# Mutating an antibody Fv against a Spiroplasma Asp23/Gls24 family envelope stress response protein

Target sequence: MEKNSFESIANIVYSAVITVPGVAGFARLSEDDSGEESATLLITDYSQSIKLKQVEGKYVIDIFLILLEGSNIRDVSQEVQIRIKYELEKLESFPTDFTVNVHIQDLLV

Starting Fv, with VH and VL each numbered sequentially: VH: EVQLQQSGPELVKPGASVKISCKASGYRFIYYDMNWVKQSPEKSLEWIGEMFPLNGSTTYNQNFKAKATLTVDQSSSTAYMQLKSLTSEDSAVYYCAREKESDSVWWPNDLDVWGTGTTVTVSS VL: DIQMTQSPASLSASVGATVTITCRTSENIDGFLAWYQQRQGKSPQLLVYAADTLEDGVPSRFSGSGSGTQYSLKINSLQSEDVARYYCQHALQLPVTFGGGTQLEIK

In silico complex, binder last:
Amino acid sequence: MEKNSFESIANIVYSAVITVPGVAGFARLSEDDSGEESATLLITDYSQSIKLKQVEGKYVIDIFLILLEGSNIRDVSQEVQIRIKYELEKLESFPTDFTVNVHIQDLLV
Amino acid sequence: EVQLQQSGPELVKPGASVKISCKASGYRFIYYDMNWVKQSPEKSLEWIGEMFPLNGSTTYNQNFKAKATLTVDQSSSTAYMQLKSLTSEDSAVYYCAREKESDSVWWPNDLDVWGTGTTVTVSS
Amino acid sequence: DIQMTQSPASLSASVGATVTITCRTSENIDGFLAWYQQRQGKSPQLLVYAADTLEDGVPSRFSGSGSGTQYSLKINSLQSEDVARYYCQHALQLPVTFGGGTQLEIK
Repeated sequence: MEKNSFESIANIVYSAVITVPGVAGFARLSEDDSGEESATLLITDYSQSIKLKQVEGKYVIDIFLILLEGSNIRDVSQEVQIRIKYELEKLESFPTDFTVNVHIQDLLV
Repeated sequence: EVQLQQSGPELVKPGASVKISCKASGYRFIYYDMNWVKQSPEKSLEWIGEMFPLNGSTTYNQNFKAKATLTVDQSSSTAYMQLKSLTSEDSAVYYCAREKESDSVWWPNDLDVWGTGTTVTVSS
Repeated sequence: DIQMTQSPASLSASVGATVTITCRTSENIDGFLAWYQQRQGKSPQLLVYAADTLEDGVPSRFSGSGSGTQYSLKINSLQSEDVARYYCQHALQLPVTFGGGTQLEIK
């Protein structure tokens, strides 16, 4: 697996996620040096909000999001999963057996 | 300042259980997988398993599924490993080790911070 | 599981020498290989990840190389503080496995 392949996966994930109503943006996976309590909203640099790894030959994708206040968290999260799975299954080189975990870190008011 | 402080040495009888703690500090505990590794007296290293503290997801080495149980207390930033039905072959130094943060979306299984180690001695 | 064959099992060299430790894998790991140093009585420390990238704070006399199924750790200008046990580990996927280790000594 090459770095450019992972970047392409991240771009596909980004493109799928921004189409889902109720998503405000991406949350920083780890805290900066500031020690802030709330999640940091990332609008353009989503690479810090996606964690891709492999477990027993299966890809596991963790995505960290901020939703708009009032969104149905379960429905938005499921729609994100569905759209990401749909776009990744189109890739010939990407395994068809993979998991998408959506983590909602905060709500934007 | 990232540190993994483990509980002290254990001297136990065959058939007993032991629970090893690993207290994390200096980073956001719930976002990094915590790993456990056994170092035998012959100095071989074996990966025991991994726990993602955010959601409790756990992956075990098949050789340790009947031996080890990994748990976490998010509020105290502490990971635990319980070893049961101890035999002399379980005498070893046990390490917790944190998954390295990646510069990209791909997170390989590099272990950048290791705990202080916990020696378990099973007396026969 | 991916098998890791590390050689040599032990190694003795003079200060200032160049030494090489090798790690062979049972299948292609795409360069996702880490090297660890464990000084006596201490916890392991990450030296190299992604086959050739030095962890911050590691002296530049250490270098990693390799691809596919064959990898090497090279230590130039060996120093007395380099006396340690060295392990390779594939980092491609879970479960991870380690090489058998190499004990490095100064002669």

All structures and binding effects described here are computed predictions, not measurements.

## VL Asp30 to His

Judged against the reference, meaning the best design so far, VL Asp30 to His confers essentially no change in predicted binding. Asp hydrogen-bonds to the backbone of target Met1, whereas His rests against that residue. VL Leu92 also reaches Met1, and VH Arg28 gains a salt bridge to target Glu37, with no net benefit. The starting design remains the reference.

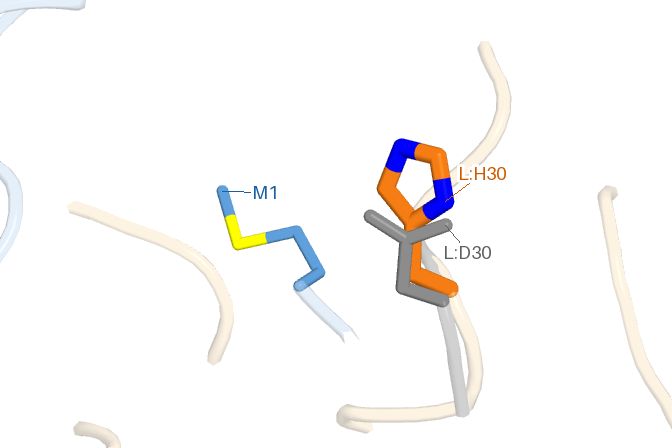
VL Asp30 to His beside target Met1, with the old side chain gray, the new one orange and target residues blue. These views use one predicted model apiece and draw its polar contacts as dashes; the discussion ignores those that don't recur across predictions.

## VH Ile30 to Arg

The predicted effect of VH Ile30 to Arg is neutral. Ile has no stable target contact, while the long, positive Arg pairs with target Glu37. Meanwhile, VH Glu99 loses its salt bridge to target Lys51, which may offset the gain. Ile stays.

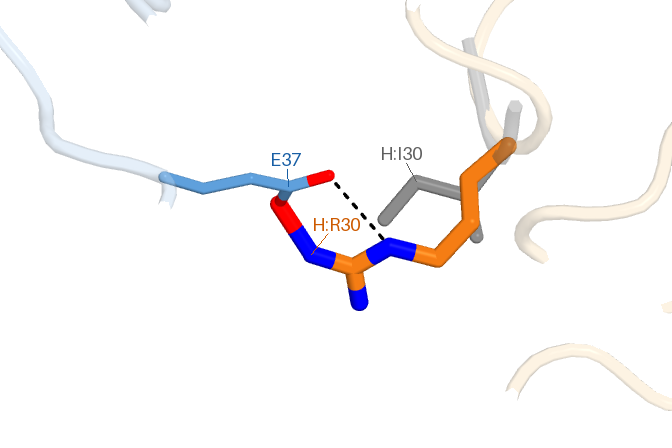
VH Ile30 to Arg with target Glu37.

## VH Arg28 to Tyr

With VH Arg28 to Tyr, the Fv is predicted to bind about as tightly as the reference. Arg lies against target Glu31; Tyr covers both Ser30 and Glu31 and hydrogen-bonds to the latter's backbone. VH Tyr31, however, loses its hydrogen bond to target Gln105. Arg is retained.

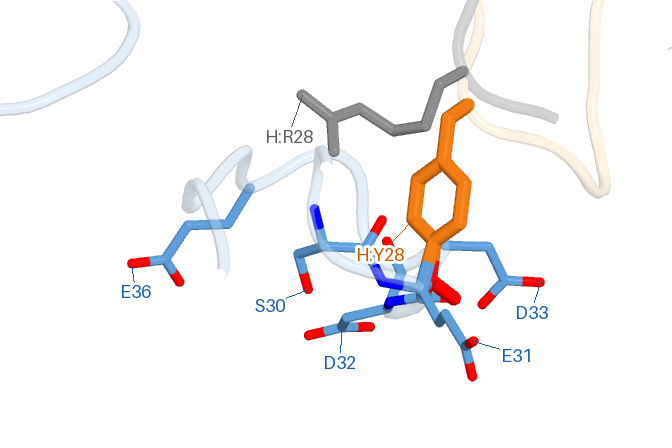
VH Arg28 to Tyr near target Ser30, Glu31, Asp32, Asp33 and Glu36.

## VH Asp33 to Tyr and VH Val105 to Thr

The design carrying VH Asp33 to Tyr and VH Val105 to Thr underperforms the reference in predicted binding. Asp33 forms salt bridges with target Lys51 and Lys53. Uncharged Tyr instead leans on Lys53 and hydrogen-bonds to target Asp62, and the bridge from VH Glu99 to Lys51 also disappears.

Val105, in CDR-H3, nestles against target Phe6, Ala10, Ser47 and Ile50. The similarly shaped but more polar Thr keeps the backbone hydrogen bond to target Leu52 yet loses Phe6 and Ser47. Either mutation could explain the decline, and neither is kept.

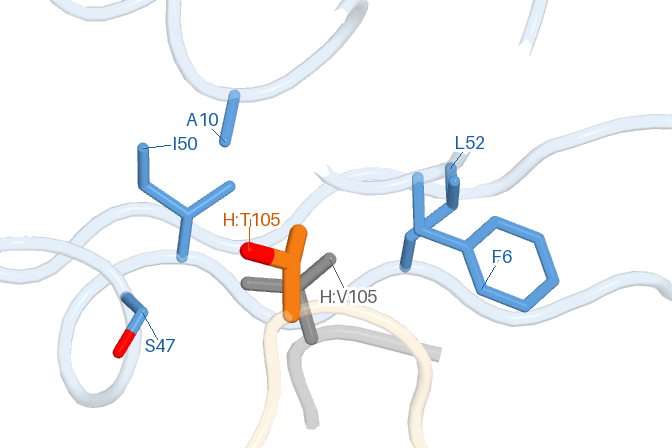
VH Val105 to Thr among target Phe6, Ala10, Ser47, Ile50 and Leu52.

## VL Pro95 to Asn

As a result of VL Pro95 to Asn, much predicted affinity is lost. Pro only grazes target Glu56, yet the variant yields no reliable bound structure. Proline restricts the backbone, so it may hold CDR-L3 in shape for neighboring VL Leu94, whose backbone hydrogen-bonds to target Gln54 and Glu56. Pro stays.

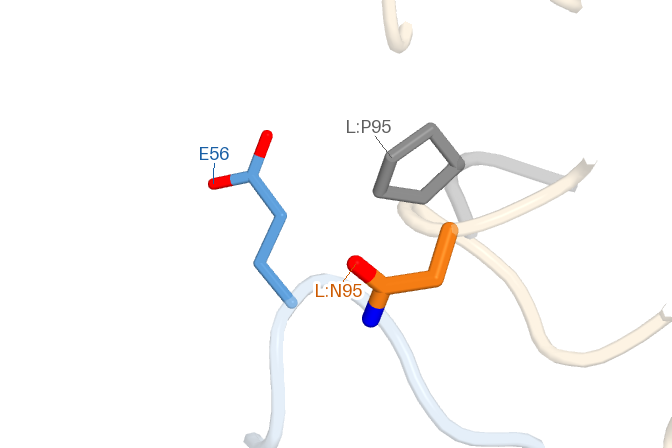
VL Pro95 to Asn, laid onto the reference pose near target Glu56.

## VH Tyr32 to His and VL Phe32 to Tyr

The variant combining VH Tyr32 to His with VL Phe32 to Tyr is predicted to enhance affinity. VH Tyr32 brushes target Ser30, and His has no consistent partner. VL Phe32 packs against target Phe6, which Tyr only skims. These lighter contacts do not explain the gain, and neither mutation can be credited alone. Both enter the new reference.

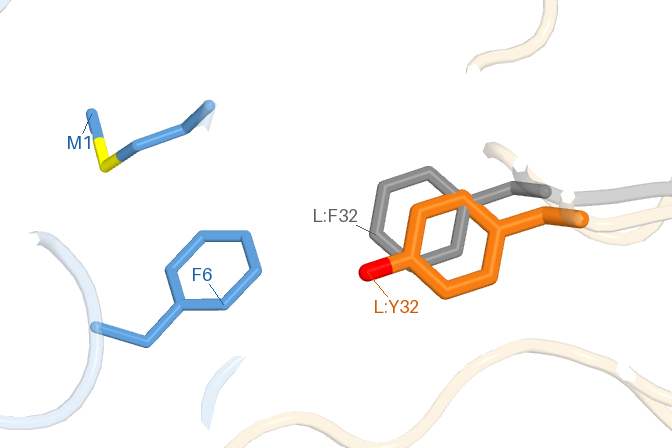
VL Phe32 to Tyr near target Met1 and Phe6.

## VH Phe52 to Ile

VH Phe52 to Ile leaves predicted binding about level with the reference. The CDR-H2 ring sits against target Phe64, while the smaller Ile makes only glancing contact with target Asp62 and His103. Other residues may compensate: VH Tyr31 gains target Ser30 and Glu31, and VH Asn55 hydrogen-bonds to His103. Phe is retained.

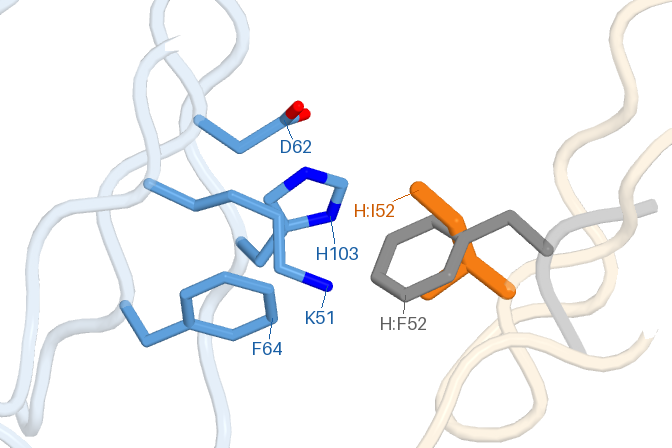
VH Phe52 to Ile near target Lys51, Asp62, Phe64 and His103.

## VH Trp107 to Leu and VL Leu94 to Val

The predicted effect of VH Trp107 to Leu together with VL Leu94 to Val is a large reduction in binding. In the reference, Trp107 covers target Leu29 and Lys51, and Leu94 contacts target Val55. Both also make backbone hydrogen bonds, Trp107 to target Leu52 and Leu94 to target Gln54 and Glu56.

The variant cannot be placed on the target with confidence. Smaller side chains may undermine these anchors, but their effects cannot be separated. Both mutations are dropped.

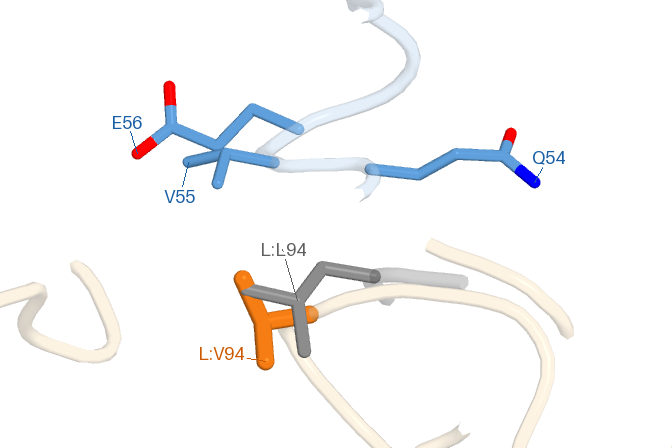
VL Leu94 to Val with target Gln54, Val55 and Glu56.

## VL Pro95 to Asn in the updated reference

VL Pro95 to Asn, evaluated in the current reference, gives a far looser predicted binder. Again, a residue that scarcely meets target Glu56 is replaced and no dependable pose emerges. The repetition supports a role in shaping the loop, and Pro stays.

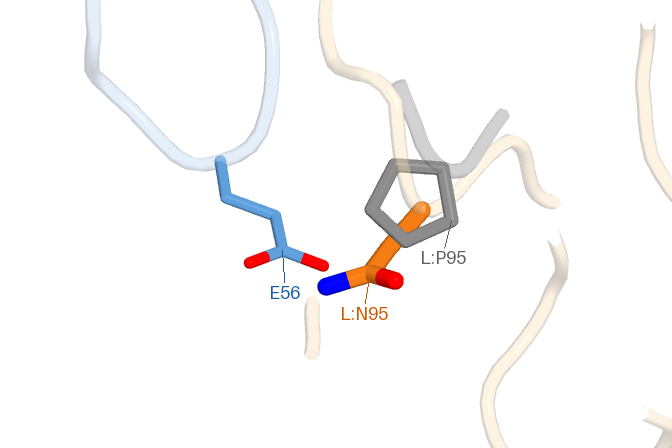
VL Pro95 to Asn, superimposed on the reference pose beside target Glu56.

## VH Phe52 to Tyr

The design carrying VH Phe52 to Tyr roughly matches the reference in modelled binding. Both rings lie against target Phe64, and VH Asn55 now packs against target His103. The extra hydroxyl appears tolerated but unrewarded, so Phe stays.

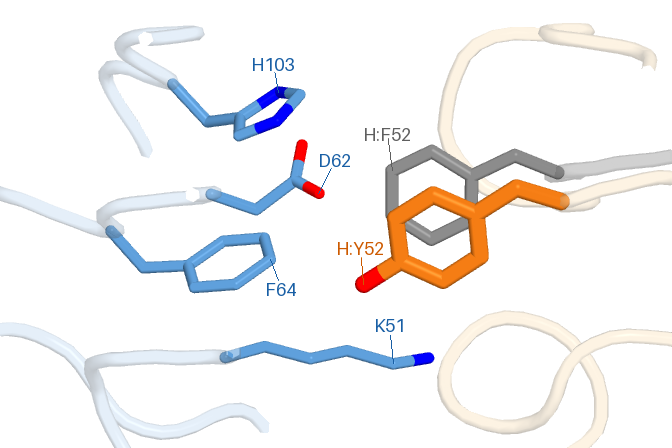
VH Phe52 to Tyr near target Lys51, Asp62, Phe64 and His103.

## VH Tyr31 to Phe

With VH Tyr31 to Phe, predicted affinity is neither gained nor lost. Removing the hydroxyl costs hydrogen bonds to target Glu37 and Gln105, while the ring stays on target Leu29. Those bonds seem to add little, perhaps because water can satisfy the same groups. Tyr is retained.

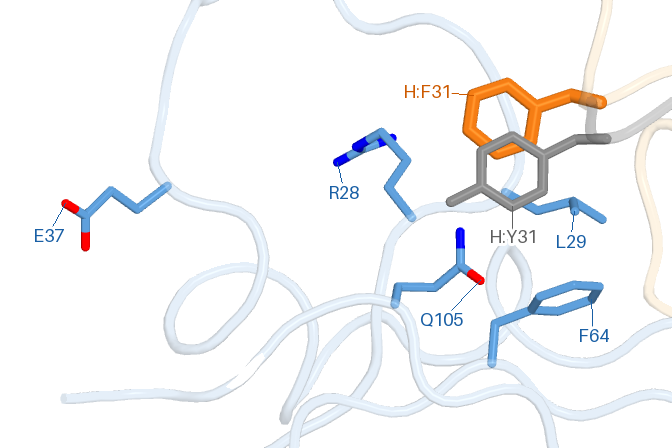
VH Tyr31 to Phe near target Arg28, Leu29, Glu37, Phe64 and Gln105.

## VH Trp106 to Phe

Variant VH Trp106 to Phe is predicted to be affinity-enhancing. This CDR-H3 Trp contacts target Phe6, Leu52, Lys53 and Gln54, and Phe keeps all but Gln54. The smaller ring may fit more comfortably against the nonpolar side chains and the lysine's hydrocarbon stem, though the contacts alone do not show why it does better. This becomes the reference.

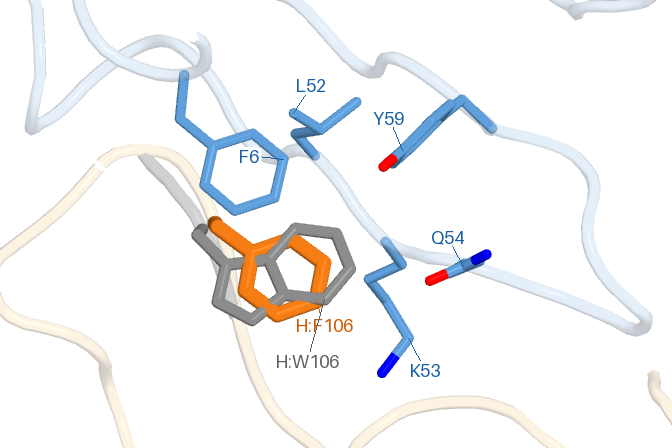
VH Trp106 to Phe among target Phe6, Leu52, Lys53, Gln54 and Tyr59.

## VH Phe106 to Leu

Judged against the new reference, VH Phe106 to Leu confers diminished predicted binding. Leu still meets target Phe6 and Leu52 but no longer reaches Lys53. Hydrogen bonds involving backbone atoms also vanish, between VH Arg28 and target Arg28 and between VH Tyr31 and target Lys51. Taken with Trp, this suggests the site prefers a flat ring of intermediate size. Phe stays.

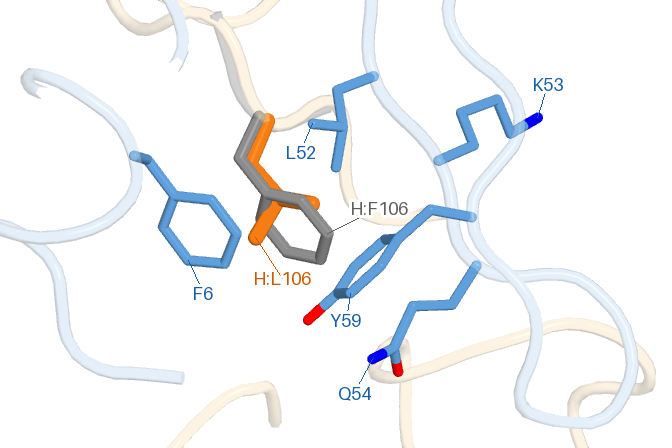
VH Phe106 to Leu among target Phe6, Leu52, Lys53, Gln54 and Tyr59.

## VH Ile30 to Arg alongside Phe106

The predicted effect of VH Ile30 to Arg in this background is neutral. Where Ile has no steady partner, Arg both packs and forms a salt bridge with target Glu37, while VH Arg28 loses its bond to the backbone of target Arg28. Pairing with this loop glutamate may barely repay the cost of displacing water. Ile stays.

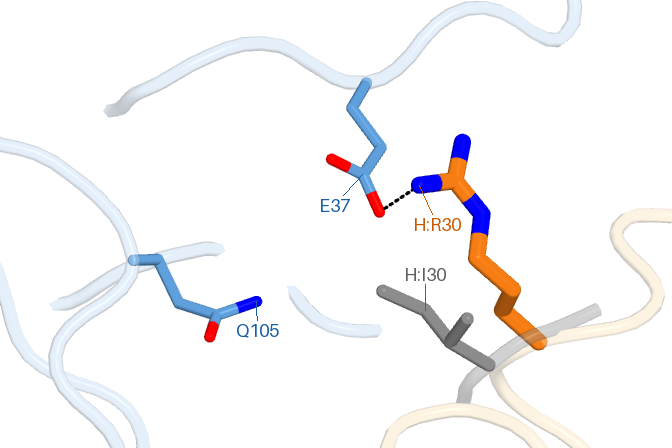
VH Ile30 to Arg near target Glu37 and Gln105.

## VH Tyr31 to Phe and VH Val105 to Ala

Combining VH Tyr31 to Phe with VH Val105 to Ala gives a looser predicted binder than the reference. Phe31 keeps target Leu29 but loses the packing on Phe64 and the hydrogen bonds to Lys51 and Gln105. Ala105 preserves the backbone bond to target Leu52 but gives up Phe6, Ala10, Ser47 and Ile50. Elsewhere, VL Asp30 gains a hydrogen bond to target Met1, and VH Arg28 loses its bond to target Arg28.

Because Tyr31 to Phe alone was neutral in an earlier reference, the small Ala is the likelier cause. Neither mutation is kept.

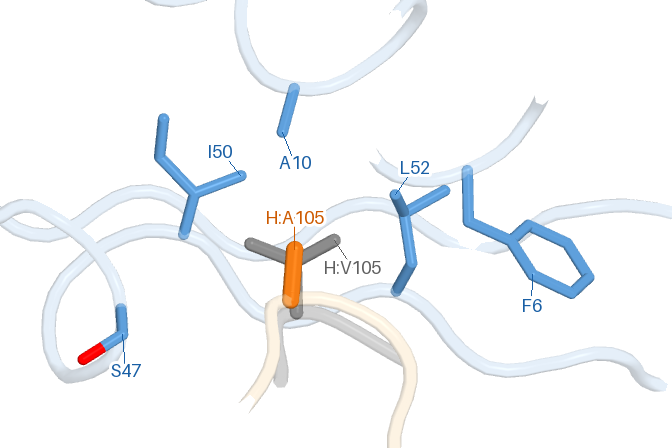
VH Val105 to Ala among target Phe6, Ala10, Ser47, Ile50 and Leu52.

## VH Phe52 to Tyr alongside Phe106

Here the Fv carrying VH Phe52 to Tyr about equals the reference in predicted binding. Tyr preserves the contact with target Phe64. The bonds from VH Arg28 to target Arg28 and from VH Tyr31 to target Lys51 disappear without evident cost, so they probably do not explain the Leu106 result. Phe stays.

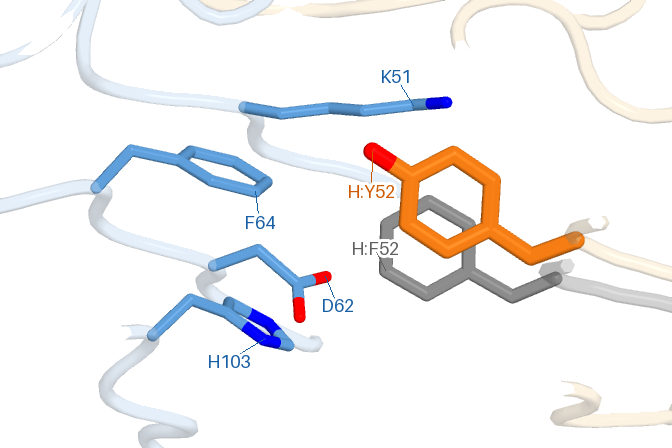
VH Phe52 to Tyr beside target Lys51, Asp62, Phe64 and His103.

## VH Asn55 to Thr

As a result of VH Asn55 to Thr, predicted affinity is gained. Asn only brushes target His103, whereas Thr packs against both His103 and Phe64, plausibly because its methyl group suits these rings better than a polar amide does.

VH Phe52 gains target Lys51, and VH Tyr31 gains target Ser30 while losing Phe64 and its Lys51 bond. The design improves even though VH Arg28 loses its bond to target Arg28 and VH Glu101 approaches the like-charged target Glu31. Thr is carried forward.

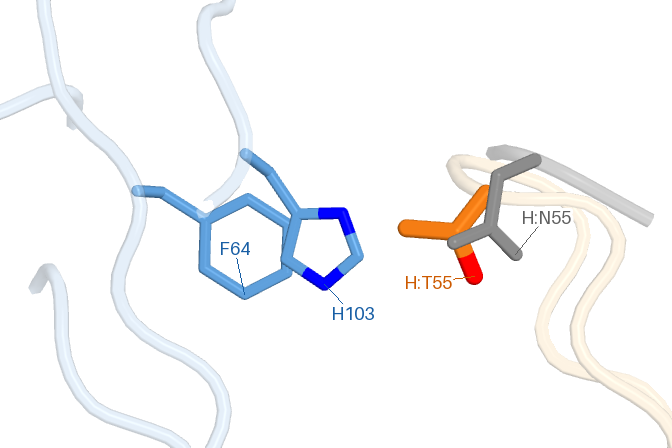
VH Asn55 to Thr near target Phe64 and His103, with the previous binder laid onto the new pose.

## The resulting Fv

The best design overall carries VH Tyr32 to His, VH Asn55 to Thr, VH Trp106 to Phe and VL Phe32 to Tyr. It is predicted to bind far better than the starting Fv, with a confidently modelled interface.

Final sequence: VH: EVQLQQSGPELVKPGASVKISCKASGYRFIYHDMNWVKQSPEKSLEWIGEMFPLTGSTTYNQNFKAKATLTVDQSSSTAYMQLKSLTSEDSAVYYCAREKESDSVFWPNDLDVWGTGTTVTVSS VL: DIQMTQSPASLSASVGATVTITCRTSENIDGYLAWYQQRQGKSPQLLVYAADTLEDGVPSRFSGSGSGTQYSLKINSLQSEDVARYYCQHALQLPVTFGGGTQLEIK

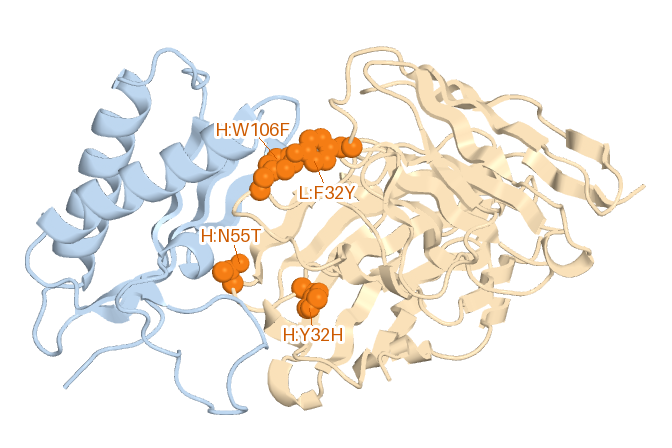
The whole final complex, with the target pale blue, the binder pale orange and side chains that differ from the start as orange spheres.

## What the predictions favor against this target

The predictions favor a binder that follows the target's strand around Leu52 and the loop beyond it, with backbone hydrogen bonds from VH Val105, VH Trp107, VL Gln93 and VL Leu94. The preferred side chains are a branched, nonpolar Val at VH 105 and a medium-sized aromatic Phe at VH 106, both meeting target Phe6. VH Thr55 suits target Phe64 and His103, while acidic VH Asp33, Glu50 and Glu99 complement target Lys53 and, through Asp33, Lys51. VH His32 and VL Tyr32 are supported only as a pair.

The mutations to avoid are VL Pro95 to Asn and Leu at VH 106. Shrinking VH Trp107 and VL Leu94, replacing VH Asp33, and making VH Val105 smaller or more polar also look risky, although that evidence comes from paired mutations. VH 28, 30, 31 and 52 and VL 30 tolerate the substitutions tried, but new contacts there bring no predicted advantage.